# Designing a minibinder against an Actinomadura N-acetyltransferase domain-containing protein

Target sequence: MRFAFGDDWLSVRDMEPPDIESFVSYWHDGGADLDFLGIDLAKLGGREDTRRRFLGLCHRGEPKDGAIGFTFRLNDAVIGYTNINILGRPKGYLHVHLTDPSVRRRGILSAIFWNSLPVLADHVLSEYPIDGLVLETRTRNVGINRVVQSVGLRPARAGHLDEPDGVAGPGEFNVYELDAATIRALAAQPVGGAS

Starting binder, 89 residues: MSLEELAKKLNEVLKRIEKEVKEDNPKVKLRLKIIDFEELGFDELEVIVFIKTDDEELAFKLSREITKEFEKILKEKVDKEYVIVFKNA

Predicted starting complex, target first:
């Protein structure tokens, strides 16, 4: 699906193999601030480990290793991604990254949260055996927490996590828990009812 | 400028733009929401414009025009960081 944003089109589509080299470069060639993100280097692994993980996200319908990924595009340019890690758990763990630094702080991630992620999440819940989503965001990451809260979400809890999902190391997180009803409500938000 | 005064000015822009396109697009609706995150510790405004239309090309034209007109006001009247965000319906 695509939607208008200023002079541009934003879209969210299934992640495909041609997309992943920009994501591998983000993690391994200085695009990601690994210290700020608090990345556990053992979990991140090497370039080939990371490439293998992204290839595993390119399987809609039967996600390899229990995870699925989606690519964000600004017009035709790949600018970031989201993934949902399932791994046999009752809730999927949602991760979101803008991998192109030139598009940050323009409201693009907020626009993706308002327009696409709830609809996409509702669809994923219909295809996979999960009954909701979890987002774990570092408390110090003001940008992502502002985005999540802008659509009306609030942390279910905050505090220290010893084993956060994905490649993150231990630290202080906000934890957002979205059940199916919340996801459906966000996906159905009426335009005409906003104040 | 207060948020109430800012909202009034931005809504006047939206009503003018809506009126300009409504003859050919009677179902179009434009709505505004301003979120000030100061109470949550974030020093930014988020200005959300809801564009209700089935016409993707109209939504694109409106997002361009609204961005241009809102920037004229926001750059002059707001002295903190802000973003303009669109929700298409």
């Amino acid at each position: 699906m695509r939607f208008a944003f200023g002079d541009d089109w934003l879209s969210v589509r299934d992640m495909e193999p041609p997309d992943i080299e920009s994501f591998v470069s983000y993690w391994h060639d200085g695009g990601a601030d690994l210290d700020f993100l608090g990345i556990d280097l053992a979990k991140l692994g090497g370039r080939e480990d990371t490439r293998r993980r992204f290839l595993g996200l390119c399987h809609r319908g039967e996600p390899k290793d229990g995870a699925i990924g989606f690519t964000f595009r600004l017009n035709d340019a790949v600018i970031g991604y989201t993934n949902i890690n399932i791994l046999g758990r009752p809730k999927g763990y949602l991760h979101v990254h803008l991998t192109d630094p030139s598009v940050r702080r323009r409201g693009i991630l907020s626009a993706i949260f308002w327009n696409s992620l709830p609809v996409l999440a509702d669809h994923v819940l219909s295809e996979y055996p999960i009954d909701g989503l979890v987002l774990e965001t570092r408390t110090r990451n003001v940008g992502i927490n502002r985005v999540v809260q802008s659509v009306g979400l609030r942390p279910a809890r905050a505090g220290h996590l010893d084993e956060p999902d994905g490649v993150a190391g231990p630290g202080e997180f906000n934890v957002y828990e979205l059940d199916a009803a919340t996801i459906r409500a966000l996906a159905a938000q009426p335009v005409g009812g906003a104040s | 400028m207060s948020l109430e005064e800012l909202a009034k000015k931005l809504n006047e822009v939206l009503k003018r733009i809506e009126k300009e396109v409504k003859e050919d697009n009677p179902k179009v609706k434009l709505r505004l929401k301003i979120i000030d995150f100061e109470e949550l510790g974030f020093d930014e405004l988020e200005v959300i414009v809801f564009i209700k239309t089935d016409d993707e090309e109209l939504a694109f034209k409106l997002s361009r025009e609204i961005t241009k007109e809102f920037e004229k006001i926001l750059k002059e009247k707001v002295d903190k960081e802000y973003v303009i965000v669109f929700k298409n319906a």

The site on this N-acetyltransferase domain-containing protein has three main parts. The target's N-terminal segment, Arg2 to Trp9, faces the binder's second helix. The target helix bearing Ser110, Trp114 and Asn115 meets the binder's strands, which also reach target Val191. Another target helix, bearing Arg146 and Ser150, lies against a binder loop.

Below, residues numbered 31 to 89 are the binder's, and all others are the target's. All structures and binding effects are computed, not measured.

(1) The first variant has leucine in place of Ile48 and histidine in place of Phe60. Think of the pair as a predicted upgrade to binding. Position 48, on the second strand, touches target Trp114 either way. On the helix, histidine keeps most of phenylalanine's contacts and adds hydrogen bonds to the backbone of target Asp7 and Asp8. A polar ring plausibly suits this exposed backbone, though neither mutation is tested alone. This becomes the working design.

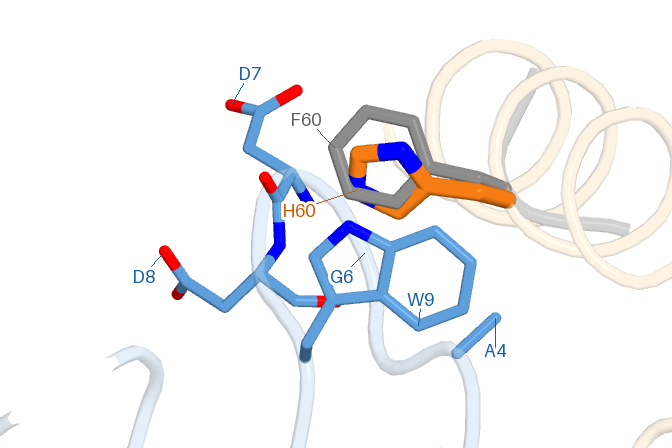
Histidine in place of Phe60 beside target Ala4, Asp7, Asp8 and Trp9, with the old side chain gray, the new one orange and target residues blue. In every panel, a dashed line is a polar contact in that particular model; the discussion ignores those that don't recur across predictions.

(2) This variant has proline in place of Glu46 and isoleucine in place of Leu48. The expectation is that they greatly weaken binding, and no reliable complex emerges. Glu46 had hydrogen-bonded to target Ser110 and Trp114 and paired with Arg146. Since the starting design tolerates Ile48, suspicion falls on proline, which lacks the carboxylate and fits strands poorly.

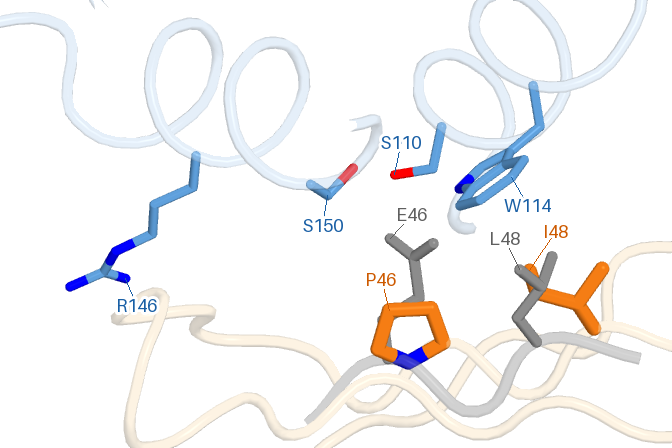
Proline in place of Glu46 and isoleucine in place of Leu48, with target Ser110, Trp114, Arg146 and Ser150.

(3) Next come lysine in place of Glu46 and arginine in place of Phe86. What they do in the model is sharply reduce binding, leaving the binder's placement uncertain. Phe86, on the third strand, had rested against target Phe5. Losing that contact could matter, as could bringing a positive lysine near target Arg146.

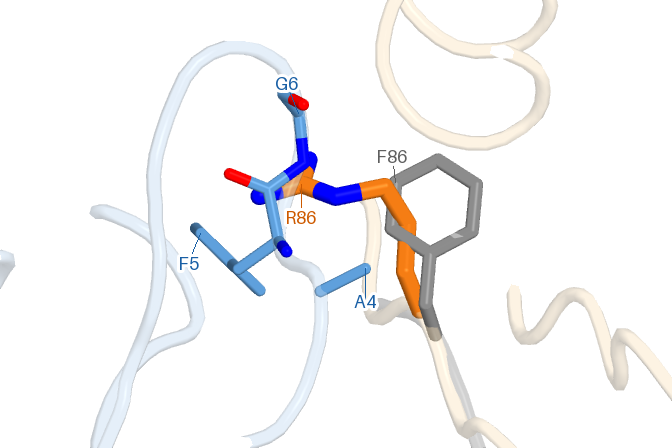
Arginine in place of Phe86, overlaid on the earlier design's pose beside target Ala4, Phe5 and Gly6.

(4) The mutations are tyrosine in place of Phe42, alanine in place of Glu44 and isoleucine in place of Asn88. On this prediction, they would make binding stronger. Tyr42 preserves the loop's contacts with target Val142 and Arg146. Ala44 gives up a salt bridge to Arg146, while binder Glu81 gains one. Ile88 loses target Phe3 and Ala4 but keeps its backbone bond to Asn115. These contacts do not readily explain the gain. All three mutations enter the working design.

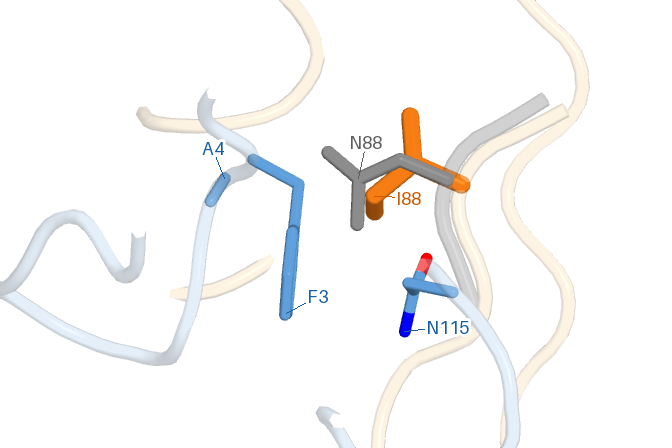
Isoleucine in place of Asn88, with target Phe3, Ala4 and Asn115.

(5) This variant has histidine in place of Ala44 and lysine in place of Arg64. Think of them as roughly neutral for predicted binding. His44 hydrogen-bonds to target Arg146 as Glu81 loses its bridge there, perhaps an even exchange. Lysine touches target Asp7 as arginine did. The working design stays unchanged.

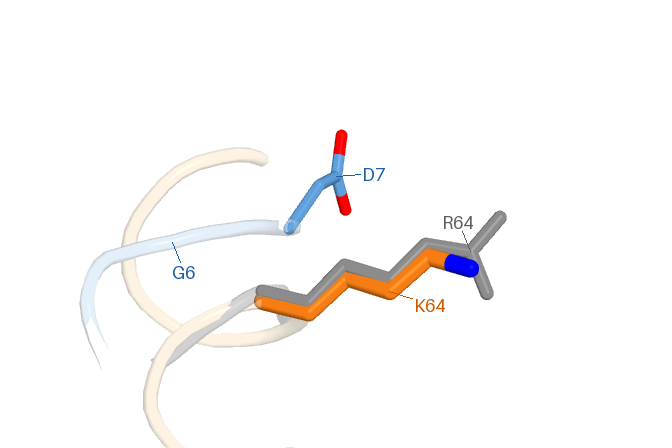
Lysine in place of Arg64, with target Gly6 and Asp7.

(6) Here glutamine stands in place of both Lys52 and Glu56, proline in place of Glu81 and arginine in place of Lys87. The forecast is that they weaken binding greatly. Positions 52 and 87 keep most of their contacts, but salt bridges vanish between Glu56 and target Arg2, and between Glu81 and target Arg105 and Arg146. Lost charge pairing is a likely cause.

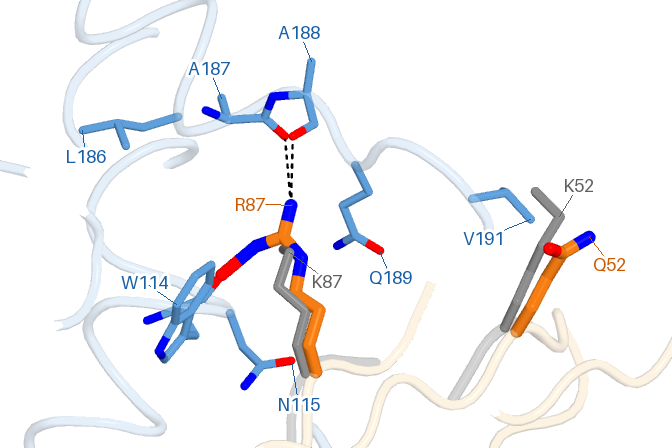
Arginine in place of Lys87 and glutamine in place of Lys52, with target Trp114, Asn115, Gln189 and Val191.

(7) The variant combines phenylalanine in place of Leu40, lysine in place of Glu56, glutamine in place of Arg64 and alanine in place of Ile88. Their computed effect is to reduce binding severely, with no dependable bound arrangement. Reversing the charge facing target Arg2 may be responsible, although the former contacts with target Gln149, Asp7 and Asn115 are also at stake.

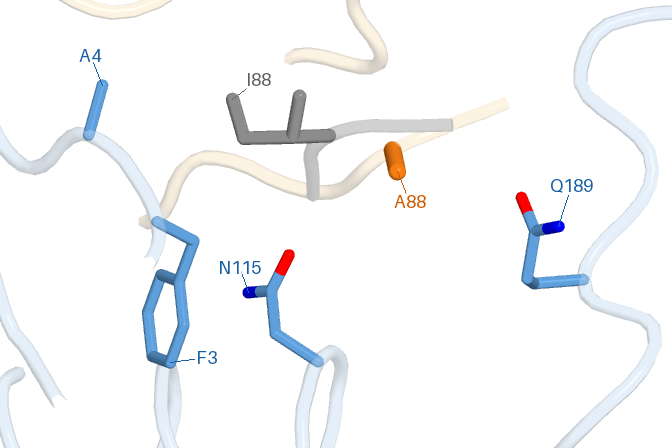
Alanine in place of Ile88, overlaid on the earlier design's pose beside target Phe3, Ala4, Asn115 and Gln189.

(8) With leucine in place of Tyr42 and glutamine in place of Lys87, predicted binding would be weaker. Leu42 still meets target Val142 and Arg146, and Gln87 still bonds to the Trp114 backbone, though it exchanges Gln189 for Val191. Binder Arg31 and Lys52 both lose Val191. The smaller side chain at 42 may cover the target helix less well than a ring does.

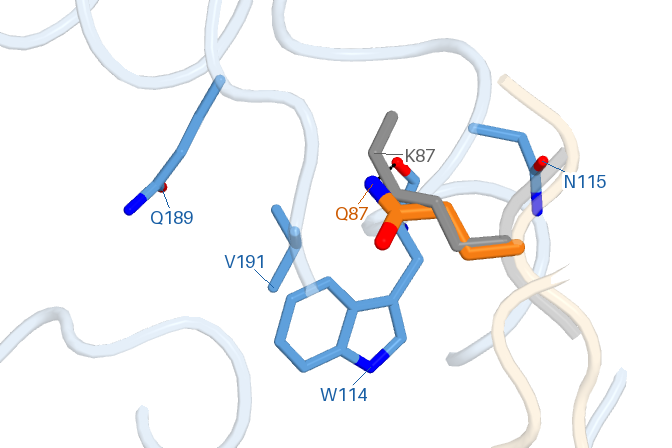
Glutamine in place of Lys87, with target Trp114, Asn115, Gln189 and Val191.

(9) This variant has leucine in place of Phe37, glutamine in place of Leu40, histidine in place of Ala44 and lysine in place of Arg64. Think of the set as an upgrade to modelled binding. In the loop, Leu37 adds target Gln149, Gln40 moves from Gln149 to Arg154, and His44 bonds to Arg146. Binder Glu46 also gains a hydrogen bond to target Ser150. The mutations at 44 and 64 are neutral together in variant 5, so the gain probably depends on 37, 40 or both, perhaps through a better-seated loop. All four are carried forward.

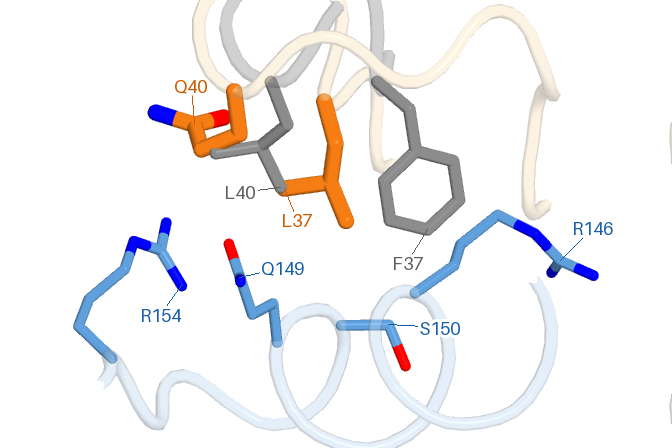
Leucine in place of Phe37 and glutamine in place of Leu40, with target Arg146, Gln149, Ser150 and Arg154.

(10) Next come tyrosine in place of Leu32, tryptophan in place of Tyr42, arginine in place of Lys52 and leucine in place of Ala89. The expectation is that they weaken binding. Trp42 adds a hydrogen bond to target Gln149, but neighbouring Leu37 loses Arg146, and Arg52 leaves Val191. Positions 32 and 89 are marginal to the interface. The larger ring may gain contact at its neighbour's expense.

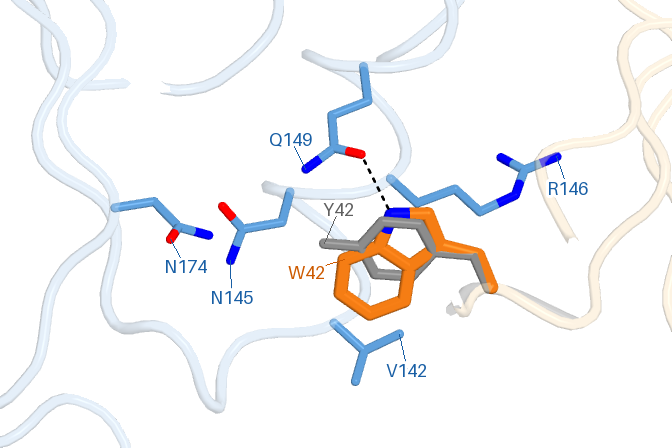
Tryptophan in place of Tyr42, with target Val142, Asn145, Arg146 and Gln149.

(11) The mutations are asparagine in place of Leu37, aspartate in place of His44, arginine in place of Glu57 and phenylalanine in place of His60. What they do, by calculation, is greatly reduce binding. Asn37 loses target Gln149 and Ser150, Arg57 loses Arg2 and Trp9, and the Phe60 ring cannot make histidine's hydrogen bonds. A new salt bridge from Asp44 to target Arg146 apparently falls short of compensating.

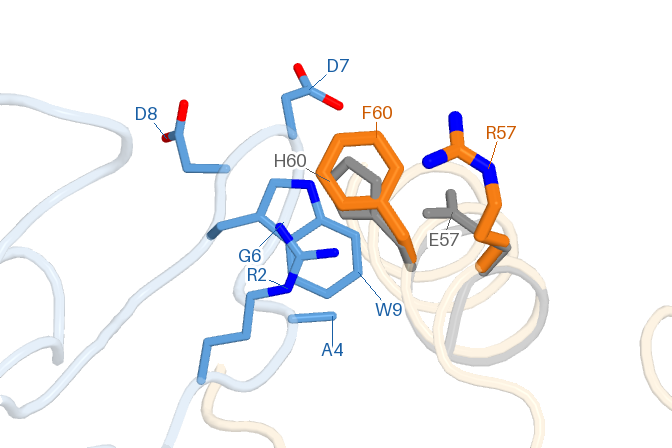
Phenylalanine in place of His60 and arginine in place of Glu57, with target Arg2, Asp7, Asp8 and Trp9.

(12) Here phenylalanine stands in place of both Lys52 and Val85, methionine in place of Ala59 and tryptophan in place of Phe86. On this prediction, binding would be far weaker, and no credible complex is found. Val85 had fitted against target Ser110 and Ala111, and Ala59 had grazed Ala4. Every replacement is bulkier, which suggests crowding.

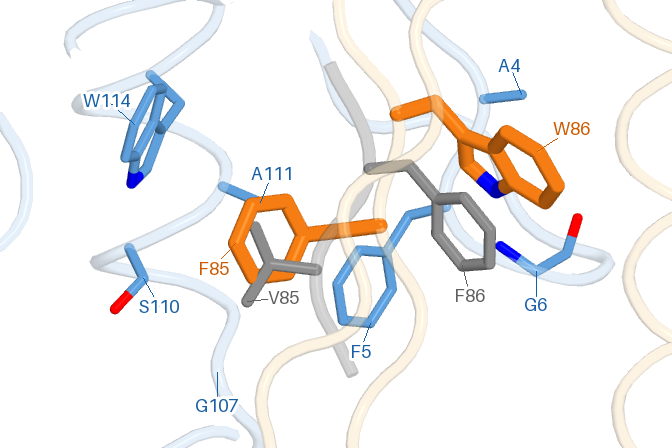
Phenylalanine in place of Val85 and tryptophan in place of Phe86, with target Phe5, Ser110, Ala111 and Trp114.

(13) This variant has valine in place of Ile35, tryptophan in place of Glu57, glycine in place of Ala59 and glutamine in place of His60. Think of them as a predicted downgrade to binding. Val35 retains target Ser150, but Trp57 forfeits the Arg2 salt bridge. Gln60 bonds to the Gly6 backbone while losing histidine's bonds to Asp7, Asp8 and Trp9. The thinner polar network may explain the loss, and glycine may also loosen the helix.

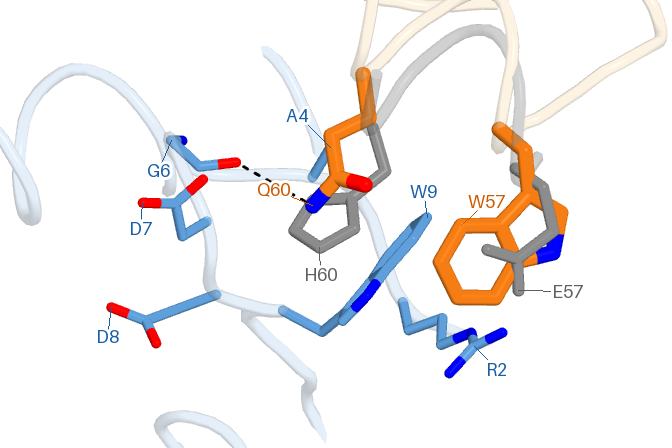
Glutamine in place of His60 and tryptophan in place of Glu57, with target Arg2, Gly6, Asp7 and Trp9.

(14) The variant combines glutamine in place of His60 with leucine in place of both Glu81 and Lys87. The forecast is that binding weakens severely, with no trustworthy placement. Beyond altering position 60, it removes the side chains that paired with target Arg105 and bonded to the Trp114 backbone. These polar losses plausibly accumulate.

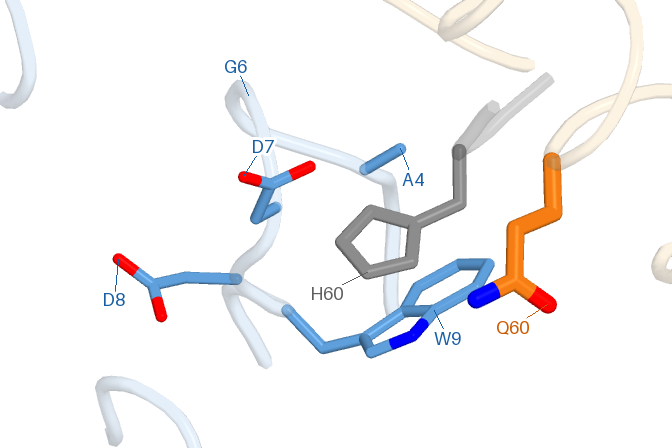
Glutamine in place of His60, with target Ala4 and Gly6 to Trp9.

(15) The strands receive arginine in place of Lys33, isoleucine in place of Leu48, leucine in place of Val83 and valine in place of Ile84. Their modelled effect is to reduce binding. Ile48 still meets target Trp114, and Leu83 still meets Arg106 and Gly107. Positions 33 and 84 lose only glancing contacts, and binder Lys64 loses target Gly6. Such small differences offer no clear explanation.

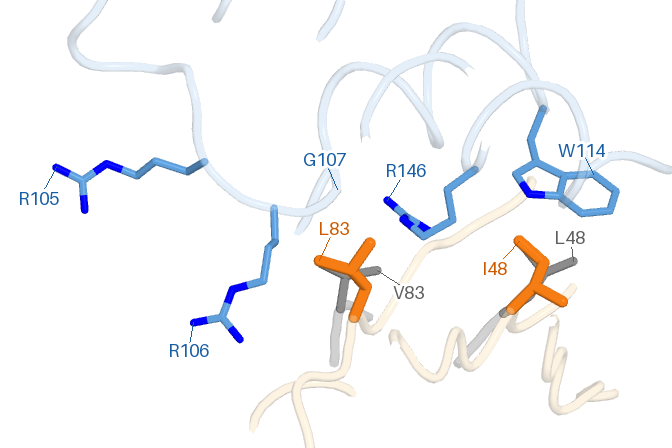
Leucine in place of Val83 and isoleucine in place of Leu48, with target Arg106, Gly107 and Trp114.

(16) With isoleucine in place of Leu32, phenylalanine in place of His44 and lysine in place of Glu46, predicted binding would be far weaker. No reliable complex remains to inspect. Phenylalanine cannot reproduce the His44 hydrogen bond to target Arg146, and lysine is a poor substitute for a carboxylate bonded to Ser110, Trp114 and Ser150. As in variants 2 and 3, the loss of Glu46 is implicated but not isolated.

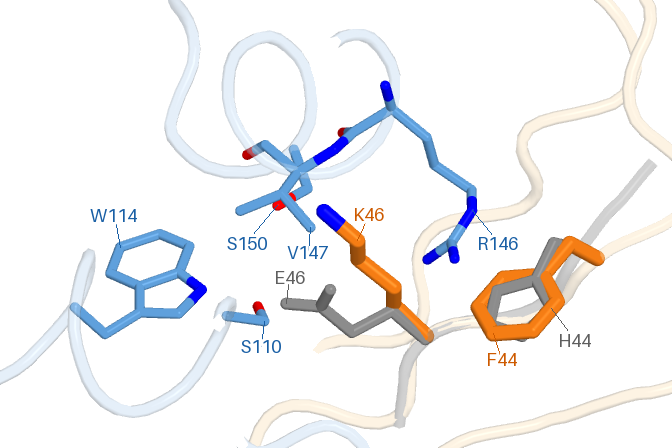
Lysine in place of Glu46 and phenylalanine in place of His44, overlaid on the earlier design's pose beside target Ser110, Trp114, Arg146 and Ser150.

(17) This variant has glutamine in place of Arg31, methionine in place of Phe50, arginine in place of Ala59 and lysine in place of His60. Think of them as a large downgrade to computed binding. Positions 31 and 50 lose target Val191. Lys60 hydrogen-bonds only to the Asp7 backbone, and binder Glu57 loses its Arg2 bridge. Added positive charge may unsettle the helix near that arginine.

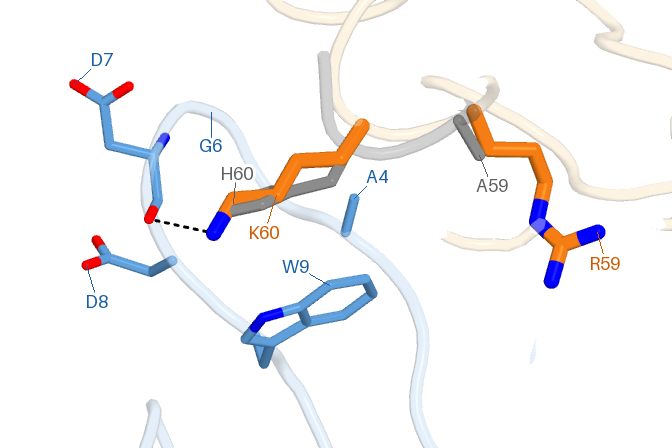
Lysine in place of His60 and arginine in place of Ala59, with target Ala4 and Gly6 to Trp9.

The best design overall is variant 9, which builds on variants 1 and 4 and is predicted to bind far better than the start, with a confidently modelled interface. Its new residues are Leu37, Gln40, Tyr42, His44, Leu48, His60, Lys64 and Ile88.

Final sequence: MSLEELAKKLNEVLKRIEKEVKEDNPKVKLRLKIIDLEEQGYDHLEVLVFIKTDDEELAHKLSKEITKEFEKILKEKVDKEYVIVFKIA

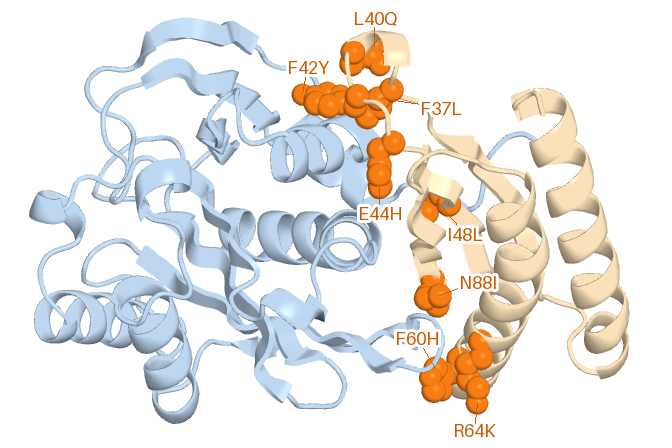
The whole final complex, with the target pale blue, the binder pale orange and side chains that differ from the start as orange spheres.

Because mutations always come in groups, the preferences of single positions are inferences. At the target's N-terminal segment, the predictions favor histidine at binder position 60 to bond with exposed backbone, and glutamates at 56 and 57 to pair with Arg2. At the centre they favor Glu46 as a hydrogen-bond acceptor, Leu48 and Lys87 against target Trp114, a compact Val85, and Glu81 opposite target Arg105. Along the target's Arg146 helix they favor a loop with aliphatic Leu37, polar Gln40 and aromatic Tyr42, while position 44 accepts alanine or histidine. They disfavor proline or lysine at 46, positive charge near target Arg2, added bulk on the third strand, and changes that give up contact with target Val191.